The target is a plasmid stabilization protein from Pasteurellaceae.

Target sequence: MPKAVRLTSKARSNIQEILQNVVEFTGWASSGEKLLREFQEQFDLIGFVPKAGKAGIIAGTREVFCRSYRIVYREYDEFVEITTILHSRRKYP

Starting binder: MELFKKEDGDNIIAILVYPEDEKTYKAIRAYLRVEKIGGDYEIKSATAEEEIISDEEAEKIKKKYKKTSDFKIMRLFIEALKIAKAQ

Structure prediction before any mutation:
Amino acid sequence: MPKAVRLTSKARSNIQEILQNVVEFTGWASSGEKLLREFQEQFDLIGFVPKAGKAGIIAGTREVFCRSYRIVYREYDEFVEITTILHSRRKYP
Amino acid sequence: MELFKKEDGDNIIAILVYPEDEKTYKAIRAYLRVEKIGGDYEIKSATAEEEIISDEEAEKIKKKYKKTSDFKIMRLFIEALKIAKAQ
Repeated sequence: MPKAVRLTSKARSNIQEILQNVVEFTGWASSGEKLLREFQEQFDLIGFVPKAGKAGIIAGTREVFCRSYRIVYREYDEFVEITTILHSRRKYP
Repeated sequence: MELFKKEDGDNIIAILVYPEDEKTYKAIRAYLRVEKIGGDYEIKSATAEEEIISDEEAEKIKKKYKKTSDFKIMRLFIEALKIAKAQ
């Protein structure tokens, strides 16, 4: 069974800001819809293969990339928690 | 992690490769038979297997299969895992 994938409040806010910025830049709502679907596919993959992400900069985290976005998560026994999503050019941590 | 593919007619092989430790990798291989319908795929059957592989074996995968960022292939890979785990 895949692990449930949960997003923190911070991660949800990160997604909303990222999608808003993409739509504003392109002028098309479809750009945001496509990126959201890609994030969701990546989250699903993390649920099925939690260890696929590389060891994160912060100890105890893992990271995967969707386009140039860094997705930071922690694996727990019963679920995976997405904690932060940010453009890879931004300073992290 | 890296995702690789090979498409041959109605058959798709999708392989996810990611580090296991310093000198080994995990490889998850999904084998799908599909029917193409209106630009999408309908999965007719799927299996998956997981293996720990060496650096040399990972390099063979990179040479034999095409690296992909295509989310349609990632979706097929995920659906294959669902089918394989339901068995």

All structures and binding effects described here, however plausible, are computed predictions and have not been measured.

Round 1 applies P19->Q + R75->K to the binder. P19, on strand 2, has no stable contact, while R75, on helix 2, rests against target E41. The result is predicted to bind more tightly and becomes the incumbent. K75 keeps that contact, and Q19 grazes target K51, G53 and R62. Binder E20 now meets target K51 and forms a backbone hydrogen bond with R62, perhaps because removing proline lets the strand adjust.

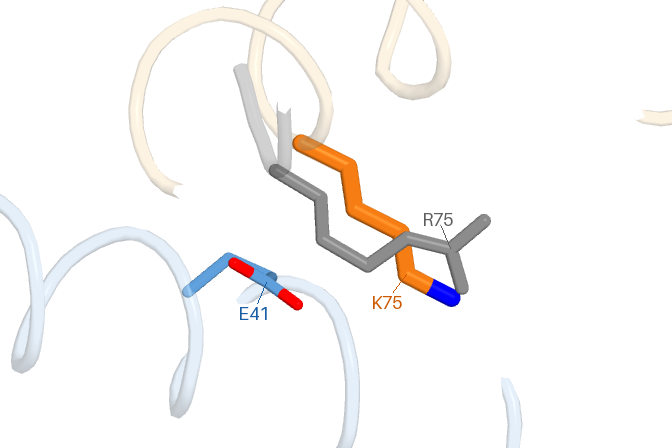
R75->K beside target E41, with the old side chain gray, the new one orange and target residues blue. In every panel, a dashed line is a polar contact in that particular model; a bond that most other predictions lack is treated as absent in the text.

Round 2 tries Y18->R + F71->K. On strand 2, Y18 lies against target V49, K51 and A52; on helix 2, F71 covers target E38, E41 and Q42. This variant is expected to be a much weaker binder. It docks differently, with R18 hydrogen bonding to the target backbone at A52 and G53, and K71 meeting target F48. The lost rings may have helped set the original orientation.

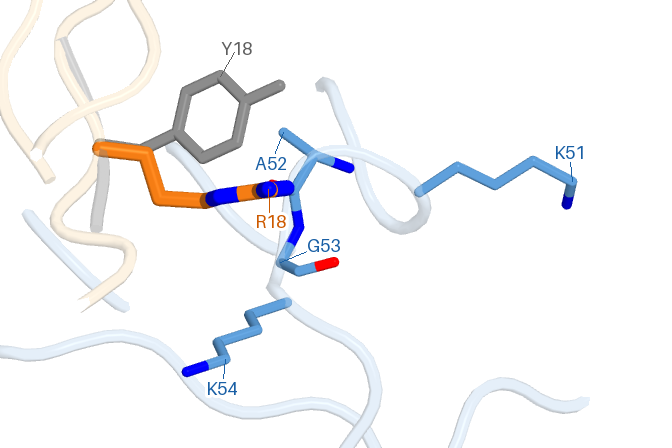
Y18->R near target K51, A52, G53 and K54, with the old binder overlaid on the new pose.

Next comes L16->V + F77->M. Binder L16 brushes target L45 and A52, and F77 presses on that same leucine. By the score, the pair is far inferior. Neither new residue holds a contact, and binder I78 also loses target L45, suggesting that the hydrophobic center has loosened.

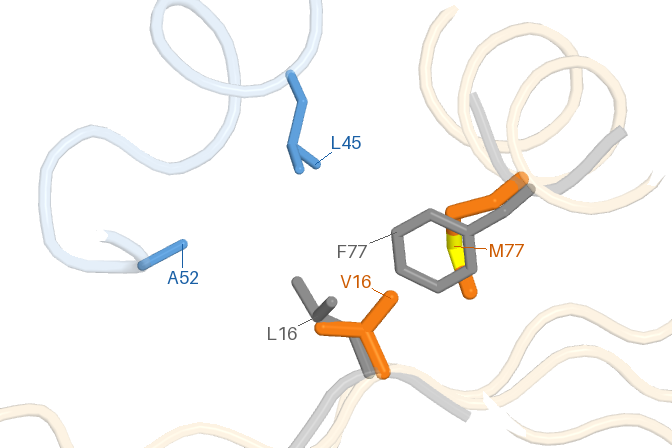
L16->V + F77->M near target L45 and A52.

In round 4, F71->D + L81->V changes the ring over the target's glutamates and a leucine touching target F48. Predicted binding is much weaker. V81 still reaches F48, but D71 puts a negative charge beside target E38 and E41, so repulsion probably contributes.

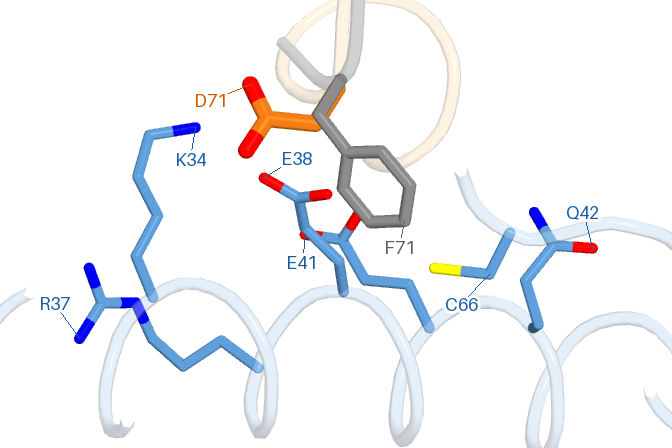
F71->D among target R37, E38, E41 and Q42.

Round 5 returns to two binder residues bordering target L45 with L16->Y + F77->E. The design is far inferior by the score. It cannot be placed reliably on the target, so there are no contacts to interpret, though burying a glutamate beside leucine is generally costly.

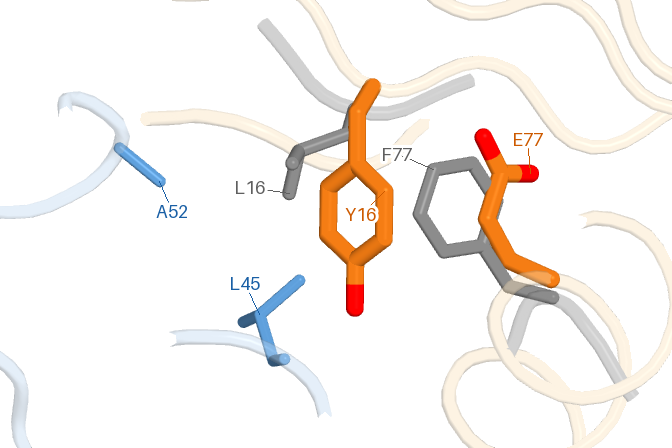
L16->Y + F77->E with target L45 and A52.

Round 6 tests I78->Y + K82->Y on helix 2, where I78 touches target E41, D44 and L45, and K82 lies along target F48. A much weaker binder is expected. Both tyrosines meet F48, and Y78 keeps D44 but leaves E41 and L45. Its ring may be too large for the space isoleucine fills.

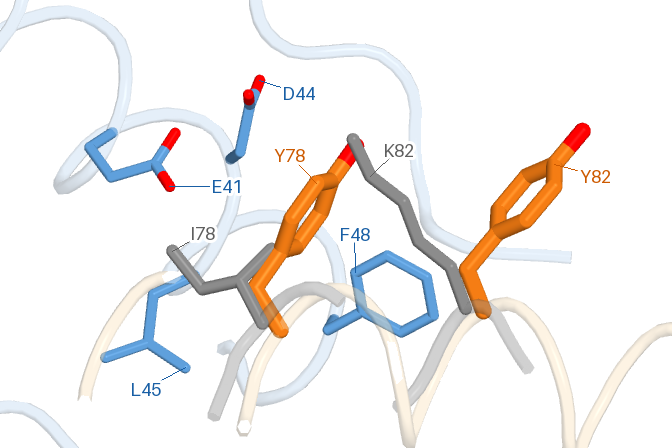
I78->Y + K82->Y facing target E41, D44, L45 and F48.

L16->Y + I78->M follows, replacing the binder's lightly engaged leucine and its isoleucine on target E41, D44 and L45. This design is predicted to bind far more weakly. M78 keeps those partners, Y16 meets L45, and binder K82 gains a salt bridge to target D44. However, binder M1, K75 and F77 lose target A52, E41 and L45, respectively, so the new shapes may displace their neighbors.

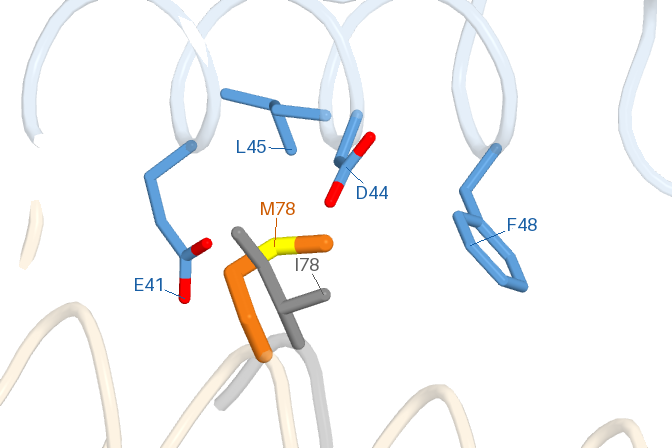
I78->M beside target E41, D44, L45 and F48.

Round 8 makes the replacements E20->D + M74->I. Binder E20 engages target K51 and R62, while M74 sits on target L45. The variant proves far inferior by the score. D20 only skims K51, and I74 only skims target Q42. Reduced reach may be the problem, and new salt bridges from binder D21 and K82 to target R62 and D44 do not compensate.

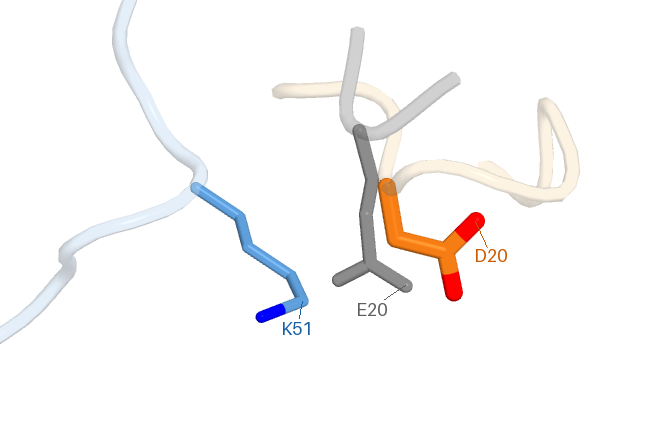
E20->D next to target K51.

Round 9 pairs Y18->F + L81->Y, at positions touching the target's V49, K51 and A52 loop and its F48, respectively. The pair is predicted to bind more weakly. Both new rings keep the same partners, while binder M74 slides from target L45 to E41 and Q42, and binder I78 loses target D44. These shifts do not clearly explain the decline.

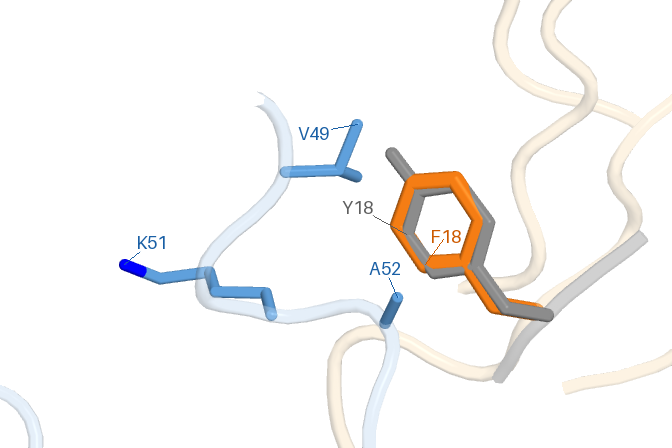
Y18->F against target V49, K51 and A52.

Round 10 brings M74->L + I78->V. Both old residues touch target L45, and I78 also reaches target E41 and D44. Expected to be a stronger binder, this design becomes the incumbent. L74 settles against target E41 and Q42, V78 stays on L45, and binder K82 forms a salt bridge with D44. Compact hydrophobic side chains may seat the helix better, though neither replacement is tested alone.

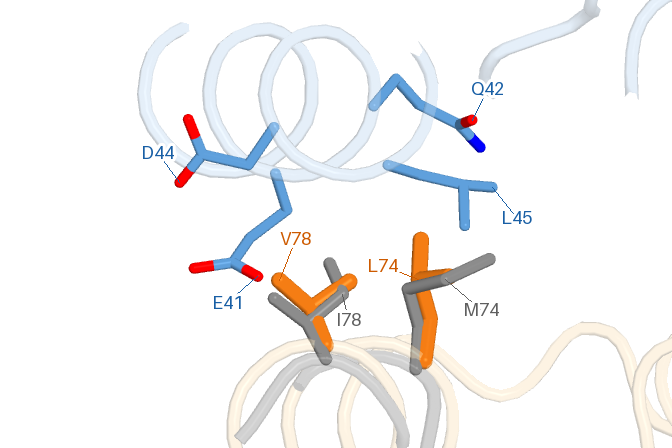
M74->L + I78->V with target E41, Q42, D44 and L45.

In round 11, F71->L + V78->L alters the binder's contacts with target E38 and E41 and with target L45. Binding is predicted to be much weaker. L71 keeps only E38, while L78 spreads over E41, D44 and L45. Binder F77 loses L45 and the K82 salt bridge disappears, as might happen if the larger residue at 78 nudges the helix.

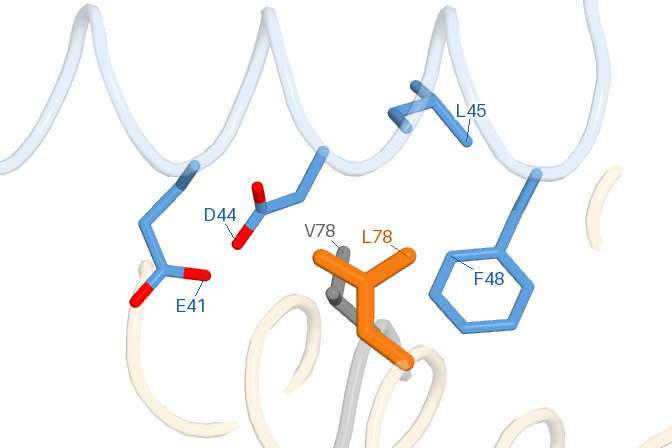
V78->L near target E41, D44, L45 and F48.

Round 12 tries K82->M + K85->V. Both lysines lean on target F48, and K82 also pairs with target D44. Predicted binding is essentially unchanged, so the incumbent stays. Both new residues touch F48, and V85 adds the target's M1. Either the salt bridge matters little or the nonpolar contacts offset its loss.

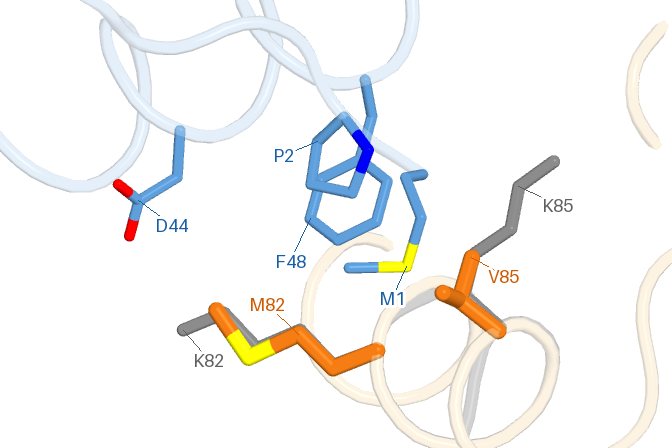
K82->M + K85->V with target M1, P2, D44 and F48.

Round 13, L81->I + K82->Y, again changes two binder residues on target F48, including the lysine paired with target D44. It is inferior by the score. Both keep F48, and binder V78 joins them, but the salt bridge goes and binder L16 leaves target V49. The altered shapes may fit less comfortably.

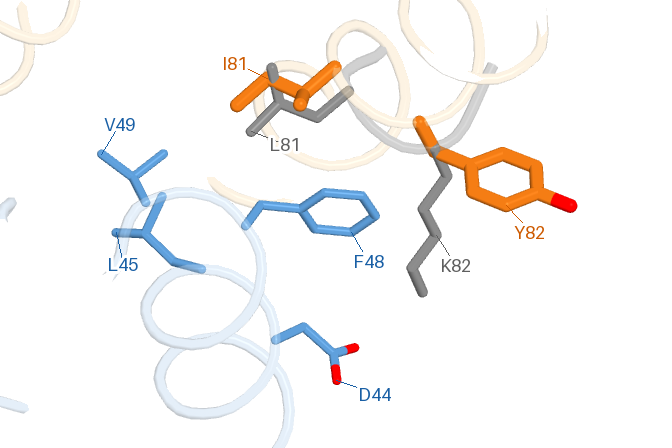
L81->I + K82->Y around target D44, L45, F48 and V49.

Round 14 introduces F71->L + L74->Y, where F71 touches target E38 and E41, and L74 touches target E41 and Q42. The result is expected to be a far weaker binder. L71 retains both glutamates, while Y74 moves to target L45. Losing the flat ring at 71 or adding bulk at 74 could be responsible.

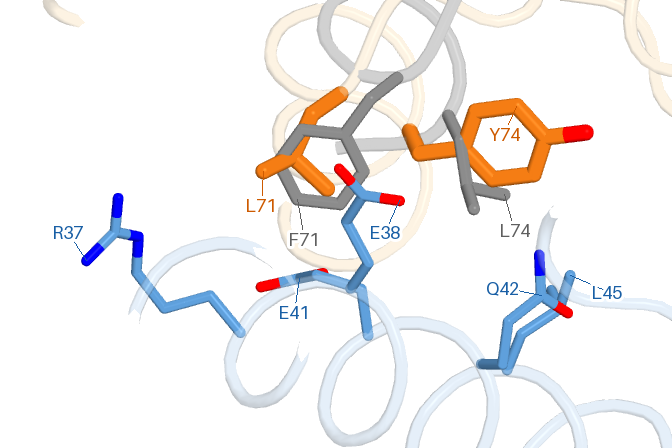
F71->L + L74->Y alongside target R37, E38, E41, Q42 and L45.

Round 15 makes the replacements A48->K + K85->A. Binder A48, on strand 4, has no lasting target contact, and K85 rests on target F48. Superior by the score, the variant takes over as incumbent. Binder K48 has no stable contact either, and A85 just grazes F48, so the contacts leave this gain unexplained.

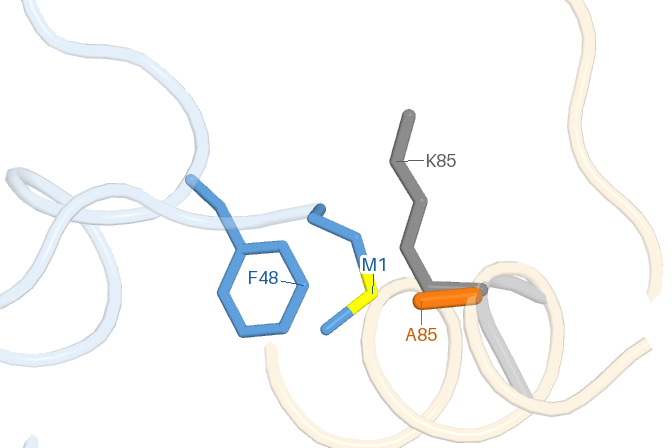
K85->A near target M1 and F48.

Round 16 tests E20->L + E79->D. Binder E20 touches target K51 and has the backbone hydrogen bond to R62, while binder E79 has no consistent partner. The design is about level by the score, and the incumbent is kept. L20 disengages and D79 sits near the like-charged target E41, which suggests that E20's contacts are dispensable.

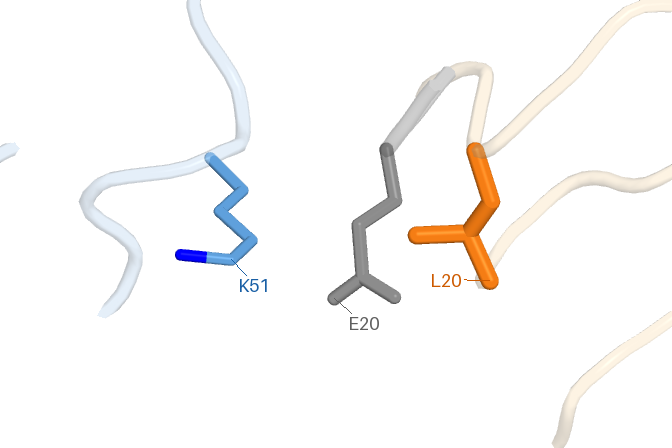
E20->L beside target K51.

In round 17, Q19->P + F71->K restores proline where glutamine brushes target K51 and R62, and replaces the ring now spanning target R37, E38 and E41. It is predicted to bind more weakly. K71 touches only E38, and binder E20 loses K51 and R62. Proline may constrain the strand again, and a complementary charge may be a poor substitute for the ring's broad surface.

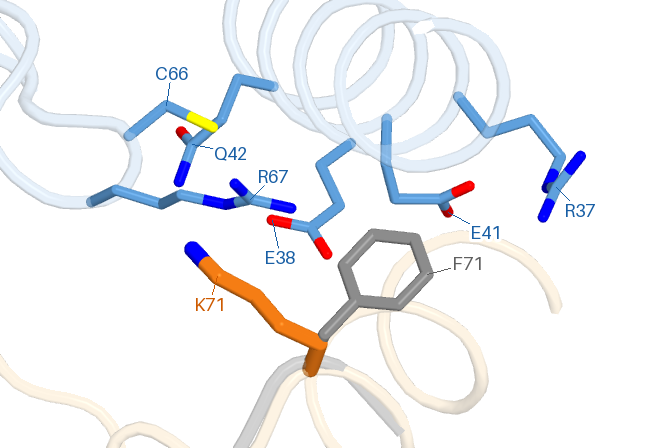
F71->K among target R37, E38, E41 and Q42.

Round 18 applies Y18->R + L74->M, changing the tyrosine on target V49, K51 and A52 and the leucine on target E41 and Q42. A much weaker binder is expected. The pose changes: R18 hydrogen bonds to the backbone of target A52 and G53, and M74 lands on target D44, L45 and F48. Since earlier incumbents carry M74 and round 2 also shifts the pose, arginine is the likelier cause.

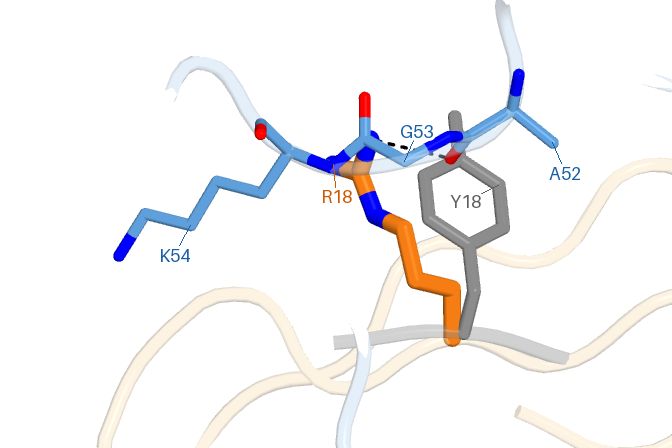
Y18->R near target A52, G53 and K54, with the old binder overlaid on the new pose.

The best design is the incumbent from round 15, which carries P19->Q + A48->K + M74->L + R75->K + I78->V + K85->A. It is predicted to bind far more tightly than the start, with a confidently modelled interface.

Final binder: MELFKKEDGDNIIAILVYQEDEKTYKAIRAYLRVEKIGGDYEIKSATKEEEIISDEEAEKIKKKYKKTSDFKILKLFVEALKIAAAQ

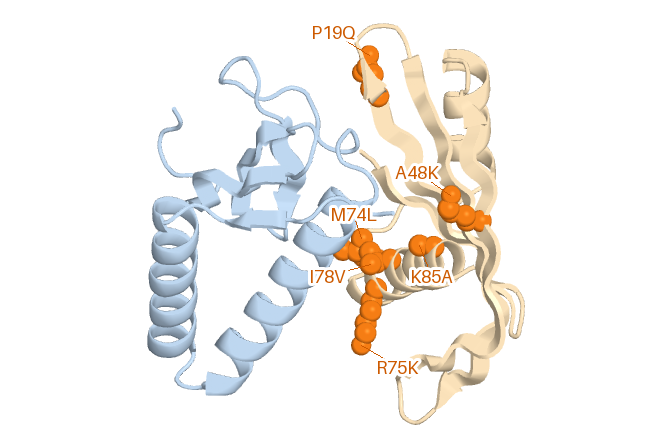
The final complex, with the target pale blue, the binder pale orange and the changed side chains as orange spheres.

For this target, the predictions favor a hydrophobic center flanked by aromatic rings, although paired replacements leave individual preferences uncertain. Binder M1, F77 and V78 gather on target L45, binder L16 and I28 cover target V49, and binder L81 and K82 meet target F48. On one flank, binder Y18 lies against the target's V49, K51 and A52 loop. On the other, binder F71 spans target R37, E38 and E41, whose charged side chains also offer nonpolar stems to a ring.

Along the binder's helix 2, modest size is favored, with leucine at 74 and valine at 78, while lysine at 75 suits target E41. On strand 2, glutamine appears preferable to proline at 19. The binder's K82 salt bridge, its E20 contacts and a long side chain at 85 all seem negotiable. The predictions argue against arginine at 18, giving up the ring at 71 (especially for an acid), bulky residues at 74 or 78, and disturbing binder L16, F77 or L81.